Side-chain edits to a minibinder against a Bacteroidota protein-tyrosine-phosphatase

A lone tryptophan, set in a loop, marked this site on a Bacteroidota protein-tyrosine-phosphatase, along with a proline and several arginines. The binder was a 63-residue miniprotein with two helices. All structures and binding outcomes here were computed, not measured.

Target sequence: MASPPKKILLVCLGNICRSPMAEGLLREMAKQRGLRIRTDSAGTGDSHIGQAPDPRAQTEMRRHGIRISDLRARQFTRADFERFDLLLAMDQHNLRDMQRLAPSPELAAKARLMLDWSSDRKGGDVPDPWYGGSEGFGPVHNMLREALETLLDELEHAG

Starting binder: GLSESERKKLRREEKAYQAKVKLGEKYERKMDRVAEERGANRDEEVKIMQEAAKEMEKEAKFI

Here is the predicted structure of the unmutated complex.
């Protein structure tokens, strides 16, 4: 019998910039590697519930052949700690907000920083590109891809 | 409190944002039509997306 897919949740504040970019990358990269990964994303805030990703995020992802227009912002909830195997926060504020909702210390341990898998910026933050211009989205994409390559290498070899 | 000037700026920014959302939806439909018409495989779909991104970026400059 095939093992169940690894379930991974990407989390930022608004769920329209960083986390849908990360979800799109993870979905595509896992598919390319033949890894069974279920992906989702959510936001710690509630300002954008139901919205598609930021048009600048979508444009950046299209440059890389990745479509995220199907994604919709939703609220992160404590139930997500049980629904997913790994929860990846884009920054320290996201992580803290998620951990405040965790049902137990064991479940809280599922939440990690995305950049814990970065070689260059381990333990750092993926900057929020919302308030800047379009030029902030390329660096975000590059940080997310680099960290996700390492995560996927790890998941591939652990299996 | 926001001034009248600040409120006008926020409304203008929201309108521009929504115009870019609609432009994105237009190009999403175009990509779907082109891919279907060509019977596109994955490599061709990537090229269609990259072309759309360039065209959309040019059009968005006028928003």
């Amino acid at each position: 019998m095939a093992s169940p897919p690894k379930k991974i949740l990407l989390v930022c504040l608004g769920n329209i910039c960083r986390s849908p970019m990360a979800e799109g990358l993870l979905r595509e990269m896992a598919k390319q590697r033949g890894l069974r990964i279920r992906t989702d994303s959510a936001g710690t805030g509630d300002s954008h519930i139901g919205q598609a990703p930021d048009p600048r995020a979508q444009t950046e992802m299209r440059r890389h052949g990745i479509r995220i227009s199907d994604l919709r912002a939703r609220q992160f909830t404590r139930a997500d700690f049980e629904r997913f195997d790994l929860l990846l926060a884009m920054d320290q504020h996201n992580l803290r907000d998620m951990q405040r909702l965790a049902p137990s210390p064991e479940l809280a341990a599922k939440a990690r920083l995305m950049l814990d898998w970065s070689s260059d910026r381990k333990g750092g933050d993926v900057p929020d590109p919302w308030y800047g211009g379009s030029e902030g989205f390329g660096p975000v994409h590059n940080m997310l891809r680099e960290a996700l390559e390492t995560l996927l290498d790890e998941l591939e070899h652990a299996g | 409190g926001l001034s009248e000037s600040e409120r006008k700026k926020l409304r203008r920014e929201e309108k521009a944002y929504q115009a870019k959302v609609k432009l994105g939806e237009k190009y999403e439909r175009k990509m779907d039509r082109v891919a279907e018409e060509r019977g596109a495989n994955r490599d061709e779909e990537v090229k269609i997306m990259q072309e759309a991104a360039k065209e959309m970026e040019k059009e968005a400059k006028f928003i």

Initially, binder helix 1 laid Y17, K20 and V21 against target P55, with Y17 also reaching target W130, while its E28 and D32 paired with target arginines. Helix 2 covered target R62, R63, G65 and R67. Each variant was built from and compared with the incumbent, the best design to that point.

(1) The M49R variant was predicted to associate with the target far less readily than the incumbent. On helix 2, M49 had rested against target G65 and R67; with arginine there, the binder could not be placed reliably. A positive charge beside target R67 was plausibly repelled.

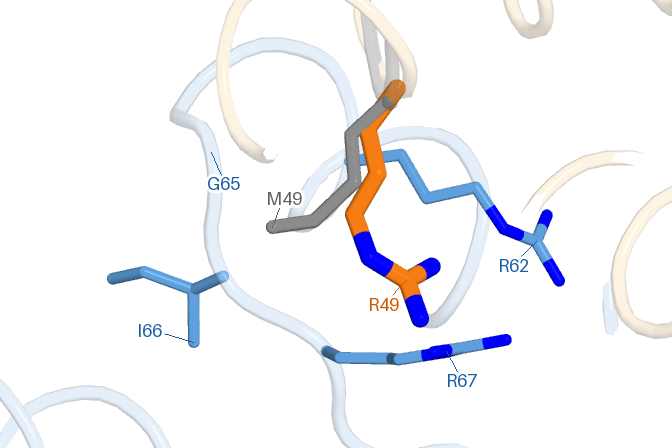
M49R laid onto the earlier pose, with the old side chain gray, the new one orange, and target R62, G65, I66 and R67 blue. In every panel, a dashed line is a polar contact in that particular model; the description keeps to bonds found in a majority of the models.

(2) Our model estimated that D32W greatly diminished binding. The helix 1 aspartate had formed a salt bridge with target R67, and no dependable complex emerged with tryptophan. Lost charge, added bulk or both could have been responsible.

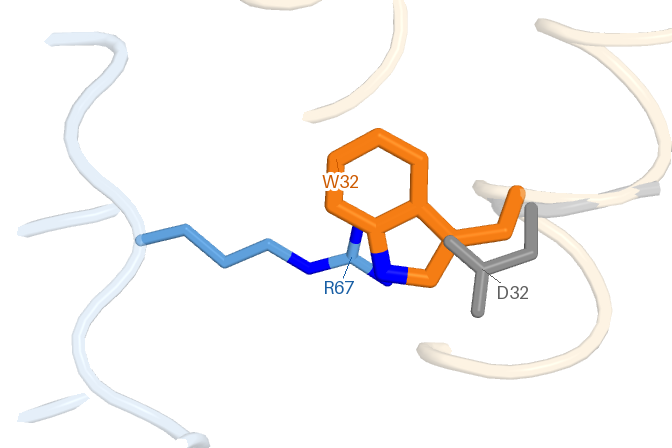
D32W laid onto the earlier pose, with target R67.

(3) With K20M, predicted affinity improved greatly over the incumbent, and the edit was kept. The helix 1 lysine had contacted target P55; methionine reached target R56 as well, probably a better neighbour for an uncharged chain. The binder shifted, bringing its D32 and E45 into salt bridges with target R62 and its M49 against the same arginine. Binder E28 gave up target S69 and a backbone hydrogen bond to target R67.

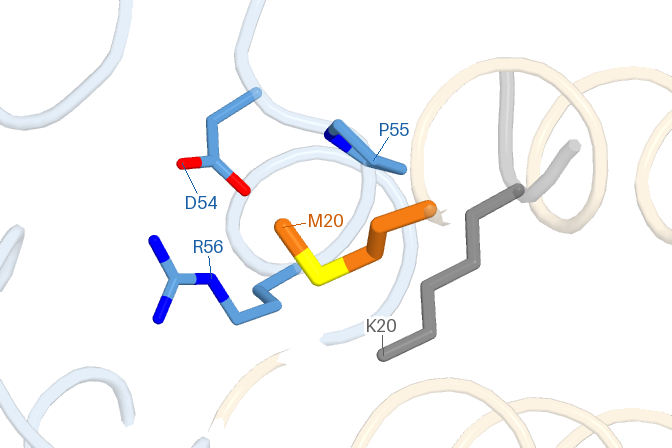
K20M with target D54, P55 and R56.

(4) Consider M31A, which improved predicted binding and was carried forward. On helix 1, methionine had lain against target R62, which alanine only grazed. Binder A60 gained contact with target G133, while binder M20 left target P55. The smaller residue may have given target R62 more room among its acidic partners.

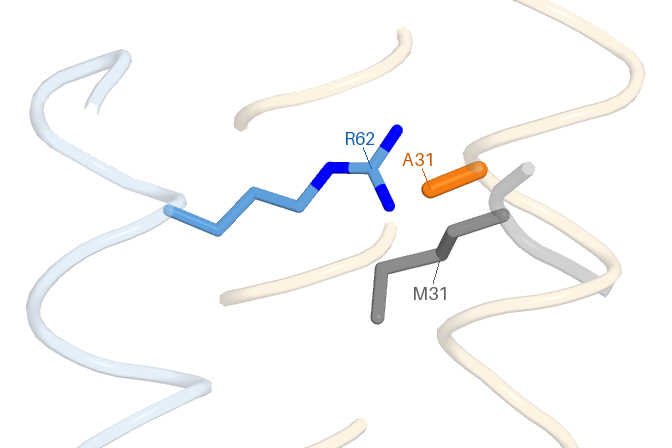
M31A with target R62.

(5) For R42D, computed affinity showed no real departure from the incumbent, which stayed. The helix 2 arginine had by then been hydrogen-bonded to the backbone of target R63, whereas aspartate found no lasting partner. Binder E57 also drew near the like-charged target E135. The hydrogen bond appeared dispensable.

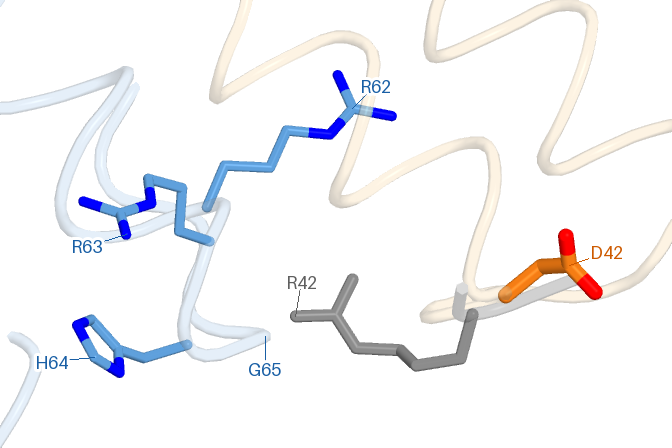
R42D with target R62, R63, H64 and G65.

(6) The E13R variant was predicted to associate about as readily as the incumbent and was not kept. Both side chains at this helix 1 position merely brushed target Y131, which probably explained the indifference to charge reversal.

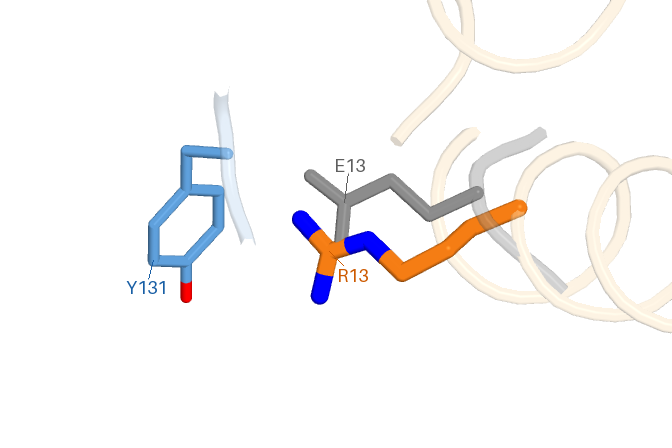
E13R with target Y131.

(7) Our model estimated that A60H and I63L together sharply diminished binding. Binder A60, on helix 2, had sat against target G133, and the terminal I63 against target W130 and Y131. Neither replacement held a contact, and the binder adopted a different pose. Histidine may have been too large for the approach to glycine, but the edits were not separated.

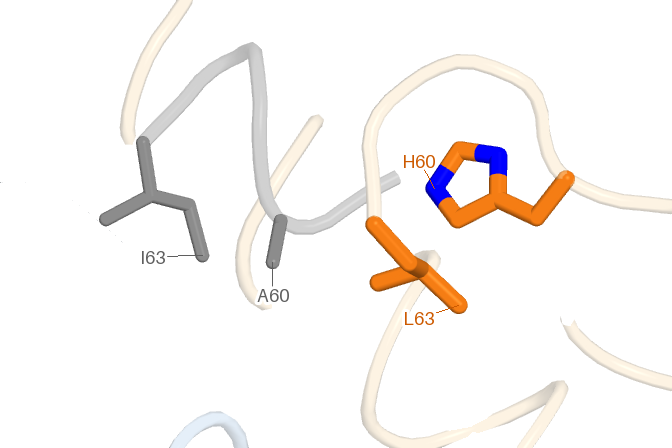
A60H and I63L, with the old binder laid onto the new pose.

(8) With A53Y and E57H, both on helix 2, predicted affinity fell far below the incumbent's. Alanine had only skimmed target T59 and S134; tyrosine pressed against target T59, R62 and R63. Histidine lost the glutamate's hydrogen bond to the target S134 backbone. In the shifted pose, binder Y17 left target D54 and W130, and binder M20 left target R56. The added packing evidently did not compensate, though neither edit could be blamed alone.

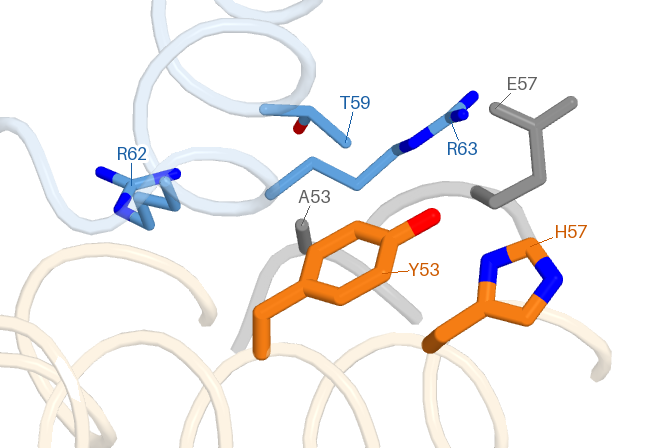
A53Y and E57H with target T59, R62 and R63, the old binder laid onto the new pose.

(9) Consider E13T with V21I, a helix 1 pair that left predicted binding about the same and was set aside. Threonine dropped the faint contact with target Y131, isoleucine met target P55 as valine had, and binder M20 regained that proline. Either branched hydrophobic residue seemed adequate at position 21.

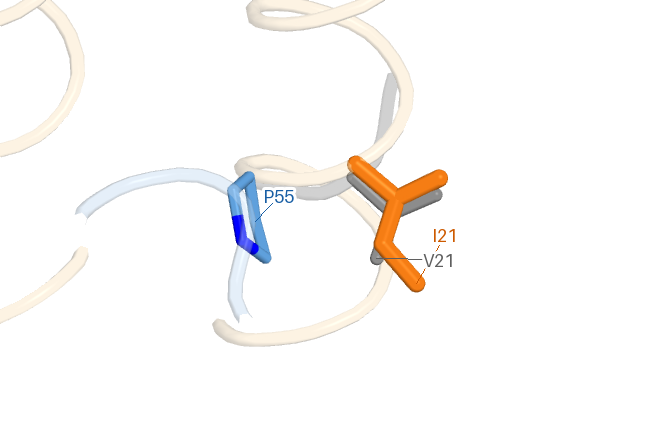
V21I with target P55.

(10) For E57V, computed affinity showed a steep decline from the incumbent. Valine's side chain could not replace the glutamate's hydrogen bond to the target S134 backbone, and the binder's placement became uncertain. That bond may have anchored the end of helix 2.

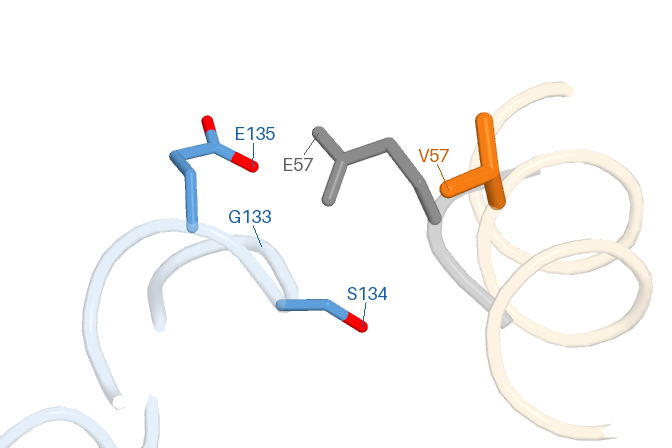
E57V with target G133, S134 and E135.

(11) The E57F variant was predicted to associate far less readily than the incumbent. Phenylalanine likewise offered no hydrogen bond to target S134 and yielded no trustworthy pose. Similar losses with small and large hydrophobic residues suggested that polar chemistry mattered more than size.

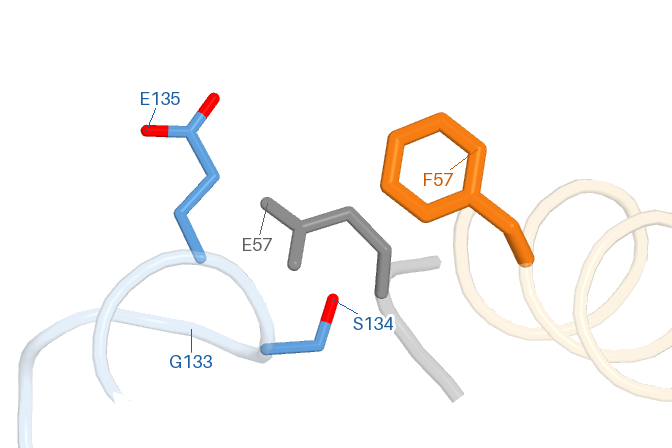
E57F laid onto the earlier pose, with target G133, S134 and E135.

(12) Our model estimated that E13R with E28D boosted binding, and both edits entered the incumbent. On helix 1, E28 had bridged target R62 and R67; the shorter aspartate concentrated on R62, with a salt bridge and a backbone hydrogen bond. Binder M20 regained target P55, and binder Q50 met target R63. Position 13 still only grazed target Y131, and E13R alone had been neutral, so E28D probably supplied the gain.

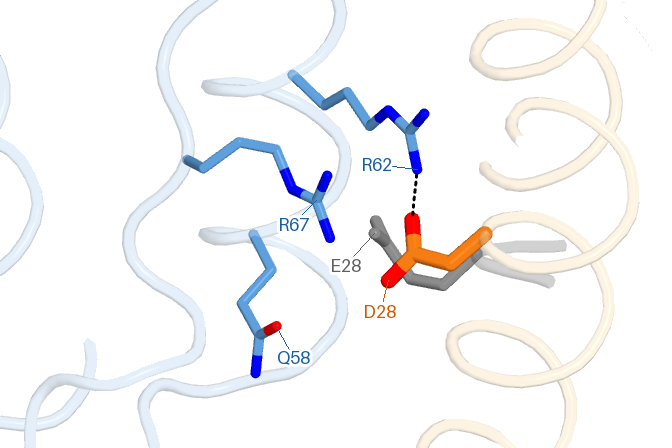
E28D with target Q58, R62 and R67.

(13) With Y17V, predicted affinity stayed near that of the incumbent, which was retained. The helix 1 tyrosine had covered target D54, P55 and W130, whereas valine scarcely reached P55. The binder shifted, and its D32 lost the salt bridge to target R62, but its D28 gained target R67 and S69, possibly offsetting the losses.

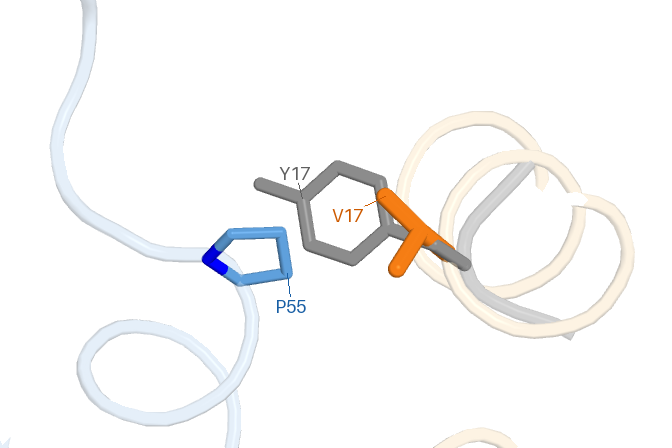
Y17V with target P55, the old binder laid onto the new pose.

(14) Consider D32M, which made predicted binding much worse. A salt bridge with target R62 gave way to packing against target R67. As the pose moved, binder Y17 left target W130 and gained hydrogen bonds to the target backbone at A52 and D54, while binder M20 lost target R56. Together with D32W, this suggested that position 32 needed its charge.

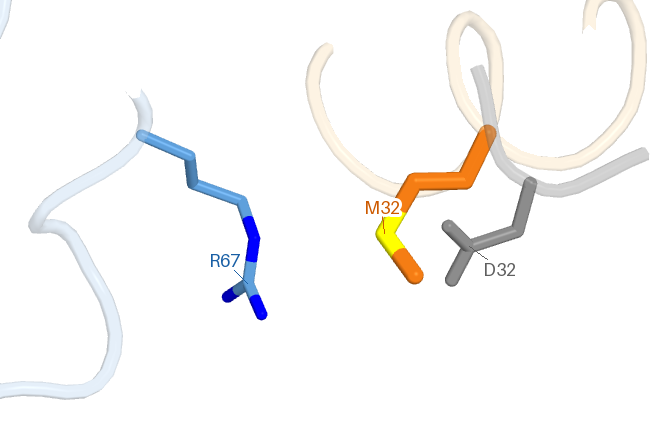
D32M with target R67, the old binder laid onto the new pose.

(15) For E45W, computed affinity declined from the incumbent. The helix 2 glutamate had lain along target R62 and paired with its charge; tryptophan leaned on target R67 instead. Binder D28 gained target R67 and S69 in the shifted pose, but binder Y17 lost target D54 and W130, and binder V21 lost target P55. Removing an acid from target R62 may have loosened the arrangement.

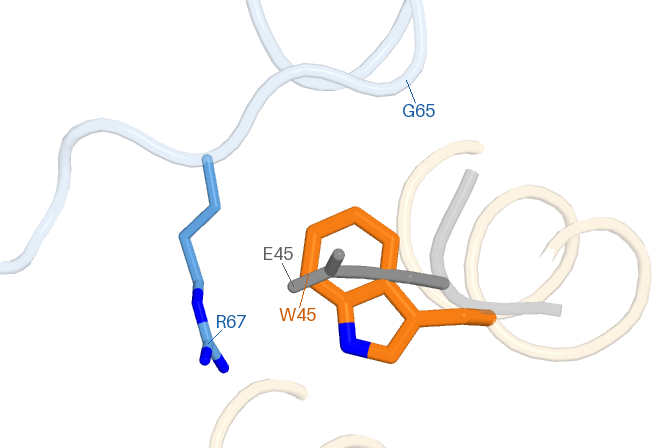
E45W with target G65 and R67, the old binder laid onto the new pose.

(16) The variant carrying R13K and E57Y was predicted to associate far less readily than the incumbent. Binder R13 had hardly touched target Y131, while binder E57 had hydrogen-bonded to both the backbone and side chain of target S134, despite target E135 nearby. No reliable pose remained. Earlier variants made E57Y the likelier cause, although it was not tested alone.

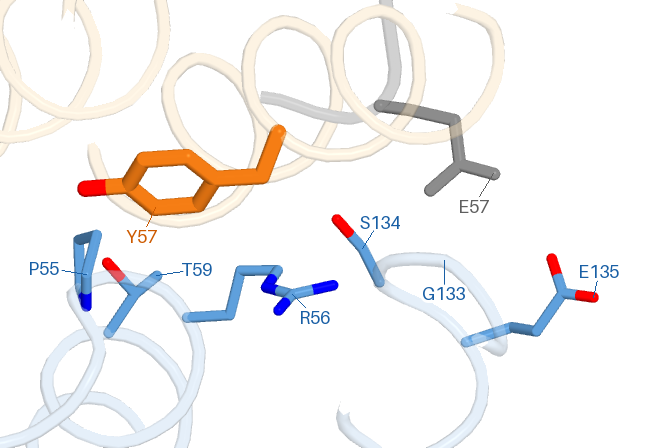
E57Y laid onto the earlier pose, with target P55, R56, T59, G133, S134 and E135.

The best design overall was variant 12, carrying E13R, K20M, E28D and M31A. It was predicted to bind far better than the start, with a confidently modelled interface.

Final binder: GLSESERKKLRRREKAYQAMVKLGEKYDRKADRVAEERGANRDEEVKIMQEAAKEMEKEAKFI

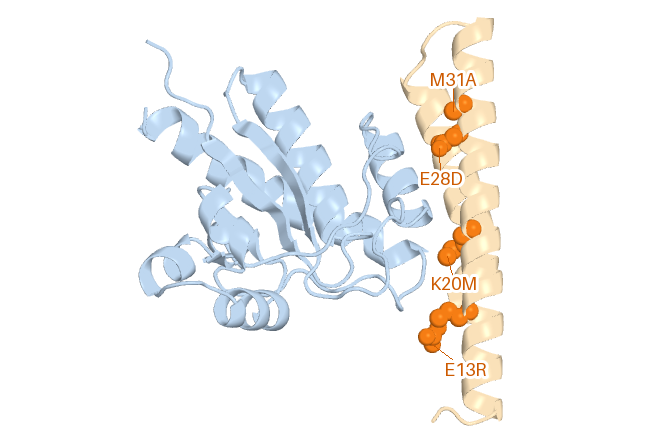
The final complex, with the target pale blue, the binder pale orange and the side chains that differ from the start as orange spheres.

The predictions favored acids around target R62: aspartates at binder positions 28 and 32 and glutamate at 45, with a small alanine at 31. They also favored methionine at binder position 20 against target P55 and R56, methionine at 49 against target T59, R62 and R63, and glutamate at 57 for target S134. Binder positions 13, 17, 21 and 42 tolerated the replacements tried. The predictions argued against arginine at 49, hydrophobic or aromatic replacements for the acids at 32, 45 and 57, and the paired edits A53Y with E57H and A60H with I63L.